Student: The target is a DRBM domain-containing protein from an unclassified Peniophora.

Target sequence: MSSNAEECQDPGYDKNADYILKLNNYLGHTKQLGNFEWTITTEGPTNAATHYATAKLNGVAIGSGHWGKINLAKKVAAFQALKYLKQV

Starting binder: MNLLELEREPRELARQMRRNYAHQVDFVREMIESGSPELRALAQRIYDIFTEMIRRAAAPGGDPDDLELEFDERFNDLKKLYKKQS

Folding the sequences together gives this model.
Amino acid sequence: MSSNAEECQDPGYDKNADYILKLNNYLGHTKQLGNFEWTITTEGPTNAATHYATAKLNGVAIGSGHWGKINLAKKVAAFQALKYLKQV
Amino acid sequence: MNLLELEREPRELARQMRRNYAHQVDFVREMIESGSPELRALAQRIYDIFTEMIRRAAAPGGDPDDLELEFDERFNDLKKLYKKQS
Repeated sequence: MSSNAEECQDPGYDKNADYILKLNNYLGHTKQLGNFEWTITTEGPTNAATHYATAKLNGVAIGSGHWGKINLAKKVAAFQALKYLKQV
Repeated sequence: MNLLELEREPRELARQMRRNYAHQVDFVREMIESGSPELRALAQRIYDIFTEMIRRAAAPGGDPDDLELEFDERFNDLKKLYKKQS
């Protein structure tokens, strides 16, 4: 079931938070950035594309999200990754 | 789109993007300064992509998405190359 272009429906999701920044700061502080990667797949025409972002740590998917803009897809995935890491 | 993205000036988007990639860009700079020739070449390419990505984010109506995707892919390549050589 795809989510629409609206924000994540998780009660803890704050649409105003900068989850990408929070994730990068945590991974940087804990020296895990070398083991972290984004995987992005894109579907649909350029003007109506959907981007699927997966945050991977040590090859393990720890968060995912999708959106019409890569930044927003990453933001949802970053929130999920932070939950996995118990930082939100 | 969330309200933060709709309300932000292009320059604020560019500043947020600089913050979000600061750690990766630090590694890229380190490879430019101290990496093997192959690492330096790839890192320089990534830095050029980042620079243009920021310029587009700062421009009214600019769309950095294609460059952000390329940045992510090339940064993954840089990490793989670094691990292979270390």

Tutor: All the structures and outcomes here are computed predictions, untested by experiment.

Student: Binder L4 has no steady contact, N20 touches target I20 and N24, and D65 rests on target I70. Would L4Y/N20F/D65L be a step backward?

Tutor: Yes, predicted binding worsens sharply, with no reliable pose. Replacing polar interface residues with greasy ones may be responsible, but no single substitution can be blamed.

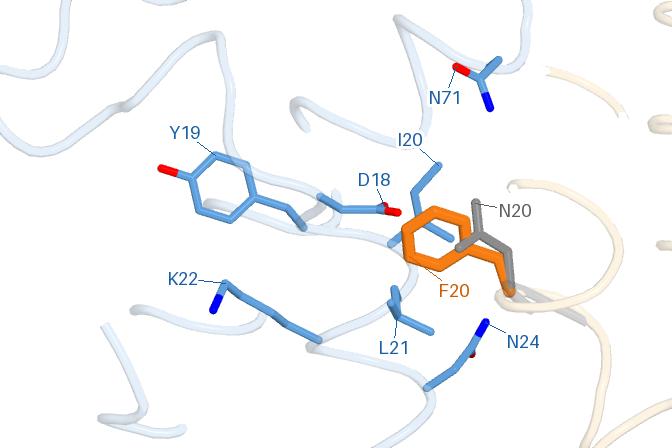
N20F overlaid on the earlier pose near target I20, L21 and N24, with the old side chain gray, the new one orange and target residues blue. Only one of the repeated predictions is pictured each time, with dashes for its possible hydrogen bonds; the text goes by what most predictions agree on, which may be fewer bonds.

Student: Binder N2 and Q16 graze target K15 and D18, while D72 forms a salt bridge with target K74. If we swap in N2D/Q16N/D72Y, does the binder hold on differently?

Tutor: Yes, it is predicted to lose hold, and its placement becomes uncertain. Tyrosine cannot form that salt bridge, though the other substitutions may also matter.

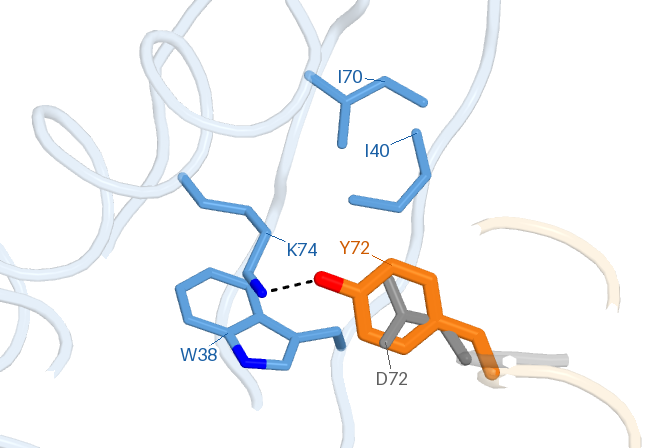
D72Y with target W38, I40, I70 and K74.

Student: Binder L3 only brushes target K15. Does L3N weaken or strengthen binding?

Tutor: Neither; predicted binding is steady. Asparagine makes no lasting contact, and leucine probably contributed little.

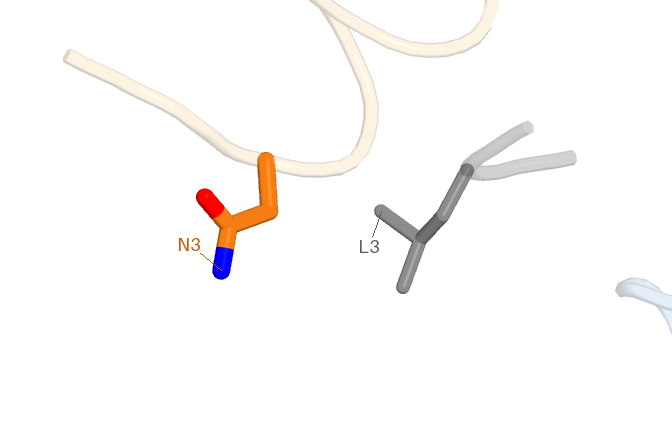
L3N, with the old binder overlaid on the new pose and no target residue close enough to draw.

Student: Can you tell me whether L3Y, at that same lightly touching position, damages the interface?

Tutor: No, predicted binding holds. The ring reaches target L72, and binder D65 picks up target K69, but these additions seem to count for little. We keep L3.

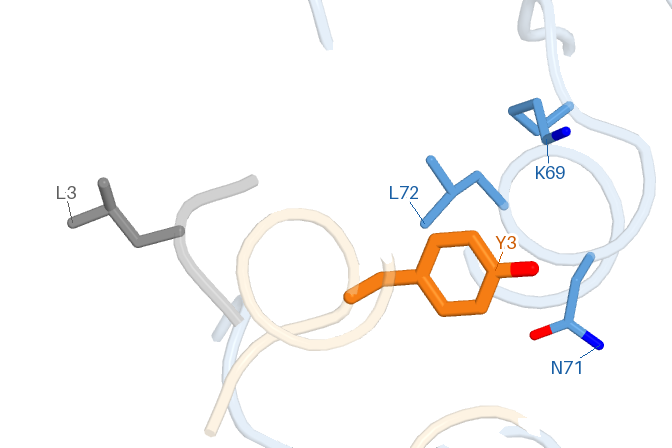
L3Y near target K69, N71 and L72, with the old binder overlaid on the new pose.

Student: Binder N76 lies against target E37 and hydrogen-bonds to the backbone of target W38. Would N76D be a step backward?

Tutor: Yes, predicted binding worsens, and no convincing pose emerges. Aspartate lacks the amide's hydrogen-bond donor and would put negative charge beside E37, either of which could explain it.

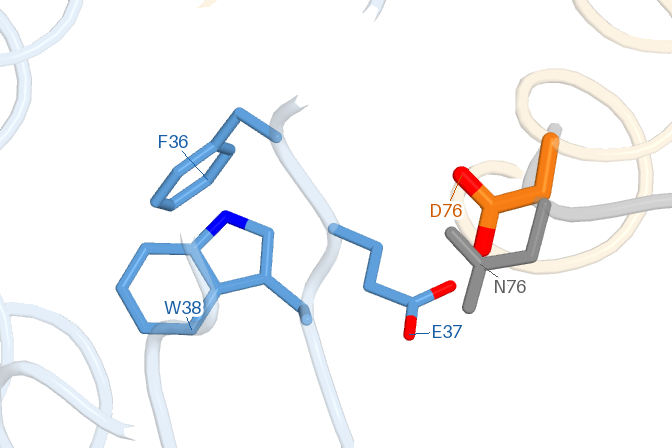
N76D with target F36, E37 and W38.

Student: Binder L3 and Q16 skim target K15 and D18, and Y21 hydrogen-bonds to target K74. With L3E/Q16D/Y21R, does the grip change?

Tutor: Yes, the modelled grip loosens, leaving the pose unresolved. Aspartate near D18 and arginine near K74 could both be repelled, but their effects aren't separated.

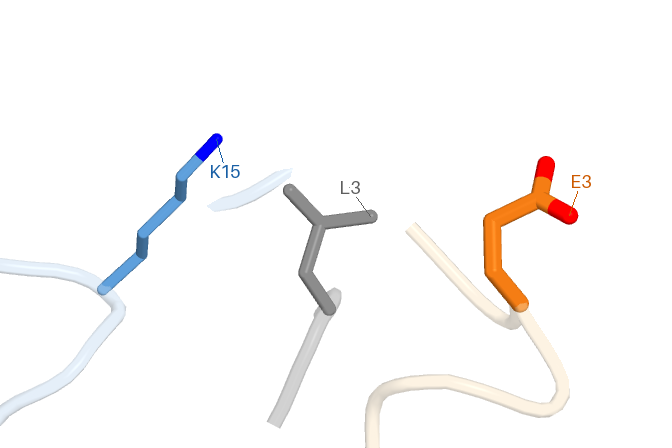
L3E overlaid on the earlier pose, with target K15.

Student: Back to binder N76, which meets target E37 and W38. Does N76Y weaken or strengthen binding?

Tutor: It weakens predicted binding, again without a dependable pose. Both a similarly sized acid and a bulky ring fare worse, suggesting that this strand edge favors a small amide.

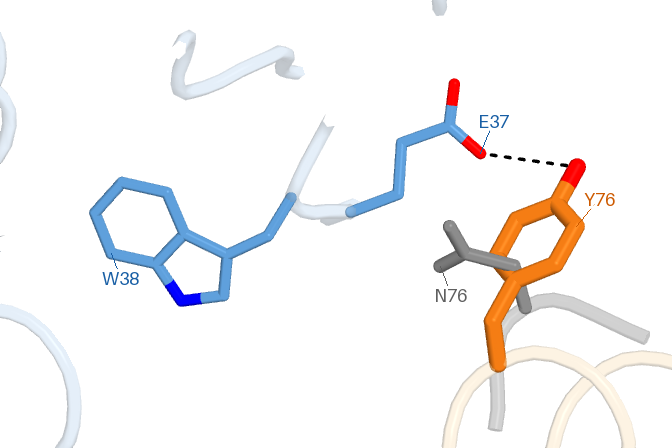
N76Y with target E37 and W38.

Student: Binder D72 has that salt bridge to target K74. Does D72I damage the interface?

Tutor: No, it likely benefits binding, and this mutant becomes the running best. Isoleucine, on the binder's third helix, nestles against target W38 and I40. Covering those nonpolar strand residues probably outweighs an exposed salt bridge. Binder D65 also gains a hydrogen bond to target I70's backbone, while binder K83 loses one to target G34.

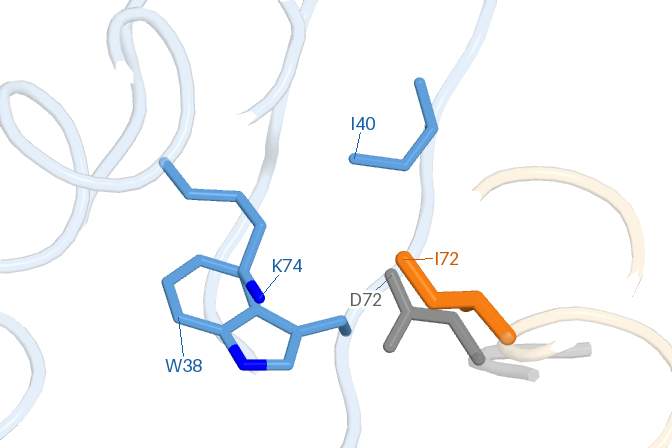
D72I with target W38, I40 and K74.

Student: In the running best, binder L6 touches target L72, Y21 bonds to target K74, and D65 holds target I70. Would L6N/Y21I/D65E set us back?

Tutor: No, the prediction is more like standing still, so we leave these out. Binder positions 6 and 21 lose contact, as does the salt bridge from binder D63 to target K69. E65 keeps I70 and reaches target H51 and K69, so gains and losses may cancel.

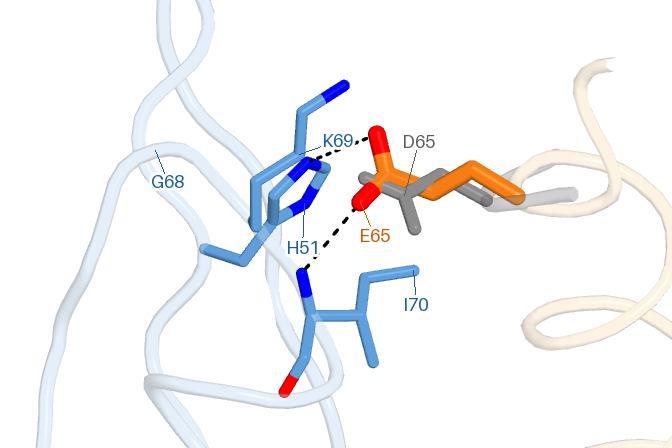
D65E with target H51, K69 and I70.

Student: Binder N20, on the first helix, sits against target I20 and hydrogen-bonds to target L21's backbone, while its own backbone bonds to target N24. Does N20D change the hold?

Tutor: Yes, it is predicted to hold on better, and joins the running best. The I20 and N24 contacts stay, but the L21 bond goes and the new charge lies near the likewise negative target D18. The contacts don't explain this gain.

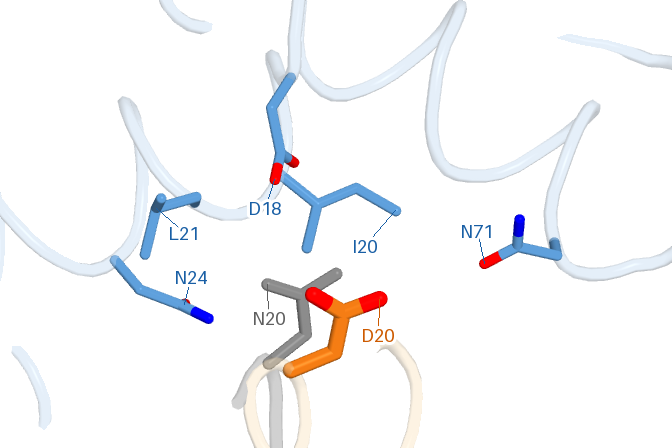
N20D with target D18, I20, L21 and N24.

Student: Binder D20 meets target I20 and N24, L69 rests on target I40, and N76 meets target E37 and W38. Does D20P/L69R/N76Q weaken or strengthen binding?

Tutor: It greatly weakens predicted binding. The binder shifts: P20 lands on target F36 and W38, while R69 and Q76 scarcely reach the target. Binder I72 loses target W38, and K79 its bond to target F36. Disturbing several anchors together probably undoes the fit.

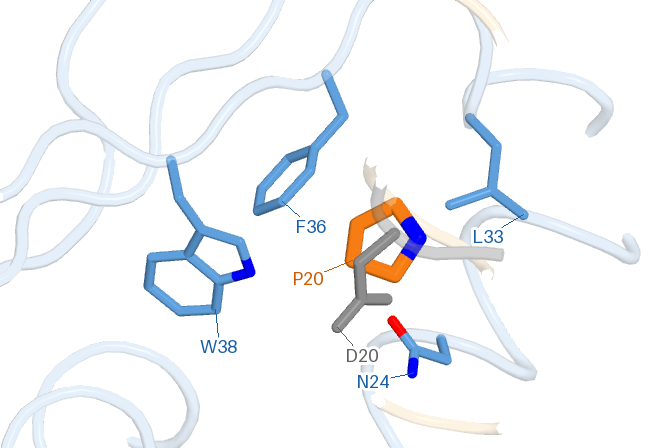
D20P near target N24, L33, F36 and W38, with the old binder overlaid on the new pose.

Student: Binder I72 covers target W38 and I40. Can you say whether I72N harms the interface?

Tutor: Yes, binding likely suffers. Asparagine keeps I40 but loses W38. The pose shifts, and binder Q16 takes over target I20 from binder D20. A polar amide seems a poorer match for the nonpolar patch.

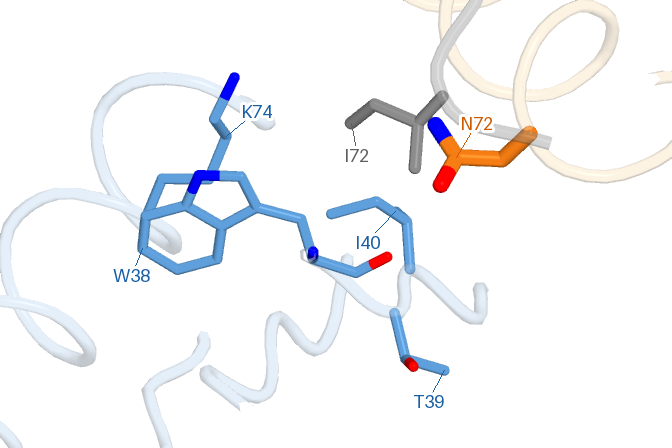
I72N with target W38, I40 and K74.

Student: Binder H23 leans on target L33. Would H23P be a step backward?

Tutor: No, a predicted step forward, which the running best adopts. Proline touches both target N24 and L33. It often disrupts helices, but here its compact ring may fit more snugly.

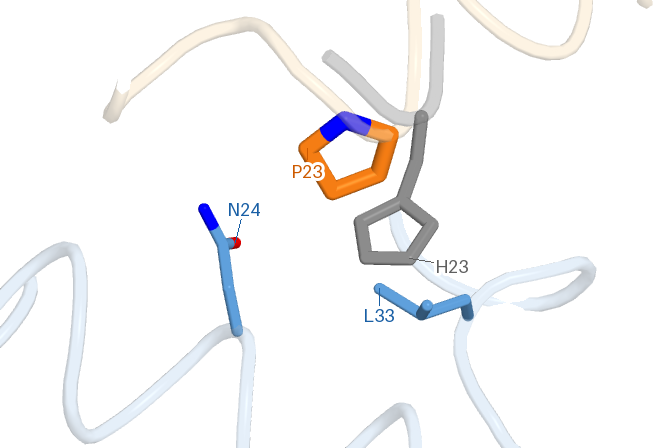
H23P with target N24 and L33.

Student: Binder I72 still lies on target W38 and I40. If we swap in I72D, does it hold differently?

Tutor: Yes, the predicted loss is large. The salt bridge to target K74 returns, but the packing goes and the binder moves. Despite some new contacts, binder P23 leaves target L33, and N76 and K79 lose bonds to the target's backbone. Isoleucine apparently helps seat the whole interface.

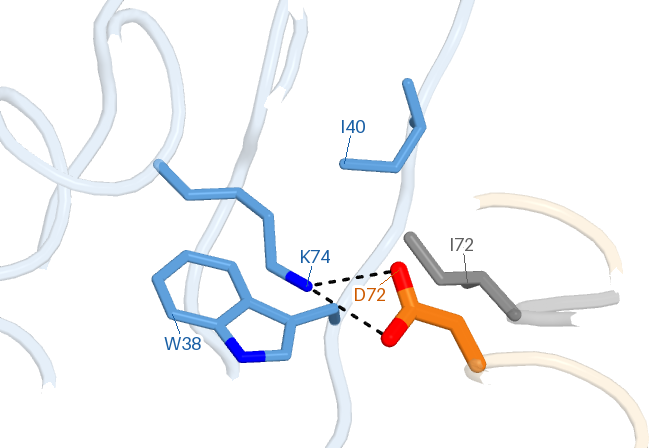
I72D with target W38, I40 and K74.

Student: Binder Y82 has no lasting target contact. Does Y82W weaken or strengthen binding?

Tutor: Neither, in the prediction. Tryptophan makes no steady contact either, so its extra surface presumably goes unused. Y82 stays.

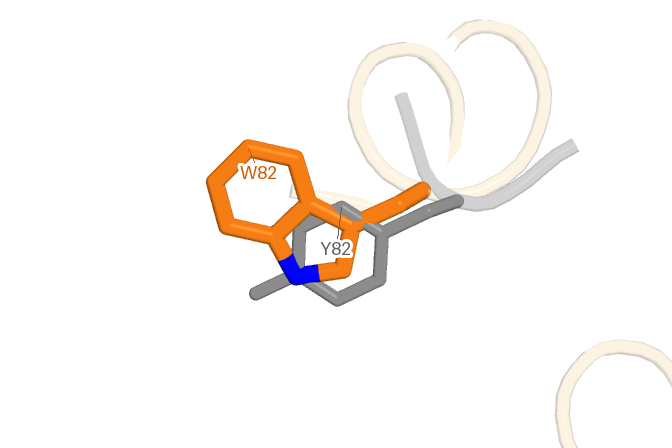
Y82W, with no target residue close enough to draw.

Student: Binder Y21 hydrogen-bonds to target K74, D63 grazes target K69, and E68 touches target I70 and pairs with K74. Does Y21T/D63N/E68N damage the interface?

Tutor: No, it likely benefits binding and becomes the running best. T21 and N63 make no steady contact, and N68 keeps only I70. Binder D65 gains a hydrogen bond to I70's backbone, while binder L69 loses touch with I70. That bond may help, but no substitution can be credited alone. The links to K74 appear dispensable.

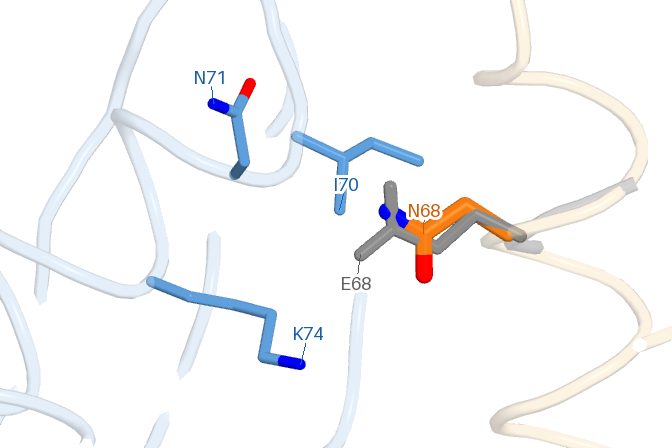
E68N with target I70, N71 and K74.

Student: Which design is best overall?

Tutor: That last mutant, carrying N20D/Y21T/H23P/D63N/E68N/D72I. Its predicted binding is far better than the start's, with a confidently modelled interface.

Final binder: MNLLELEREPRELARQMRRDTAPQVDFVREMIESGSPELRALAQRIYDIFTEMIRRAAAPGGNPDDLNLEFIERFNDLKKLYKKQS

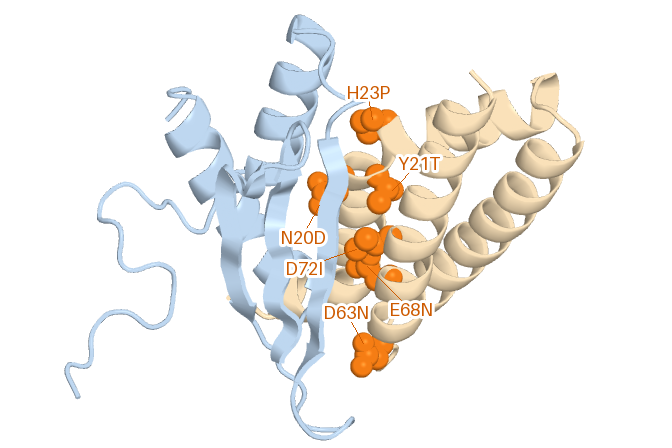
The final complex, with the target pale blue, the binder pale orange and side chains differing from the start as orange spheres.

Student: What does this target want from a binder?

Tutor: The predictions favor nonpolar packing on its strands, flanked by hydrogen bonds to its backbone. On the binder's third helix, that means isoleucine at 72 over target W38 and I40, with L69 beside it, and asparagine at 76 bonding to W38's backbone. Binder K79 and K83 bond to the backbone around target G34, while D65 and N68 hold target I70, though these are less directly tested.

On the first helix, the predictions favor aspartate at 20, against target I20 and N24, and compact proline at 23, against target N24 and L33. Extra bulk at binder positions 3 and 82 offers little. They argue against aspartate or asparagine at 72, aspartate or tyrosine at 76, and giving up the W38 packing for a salt bridge to target K74.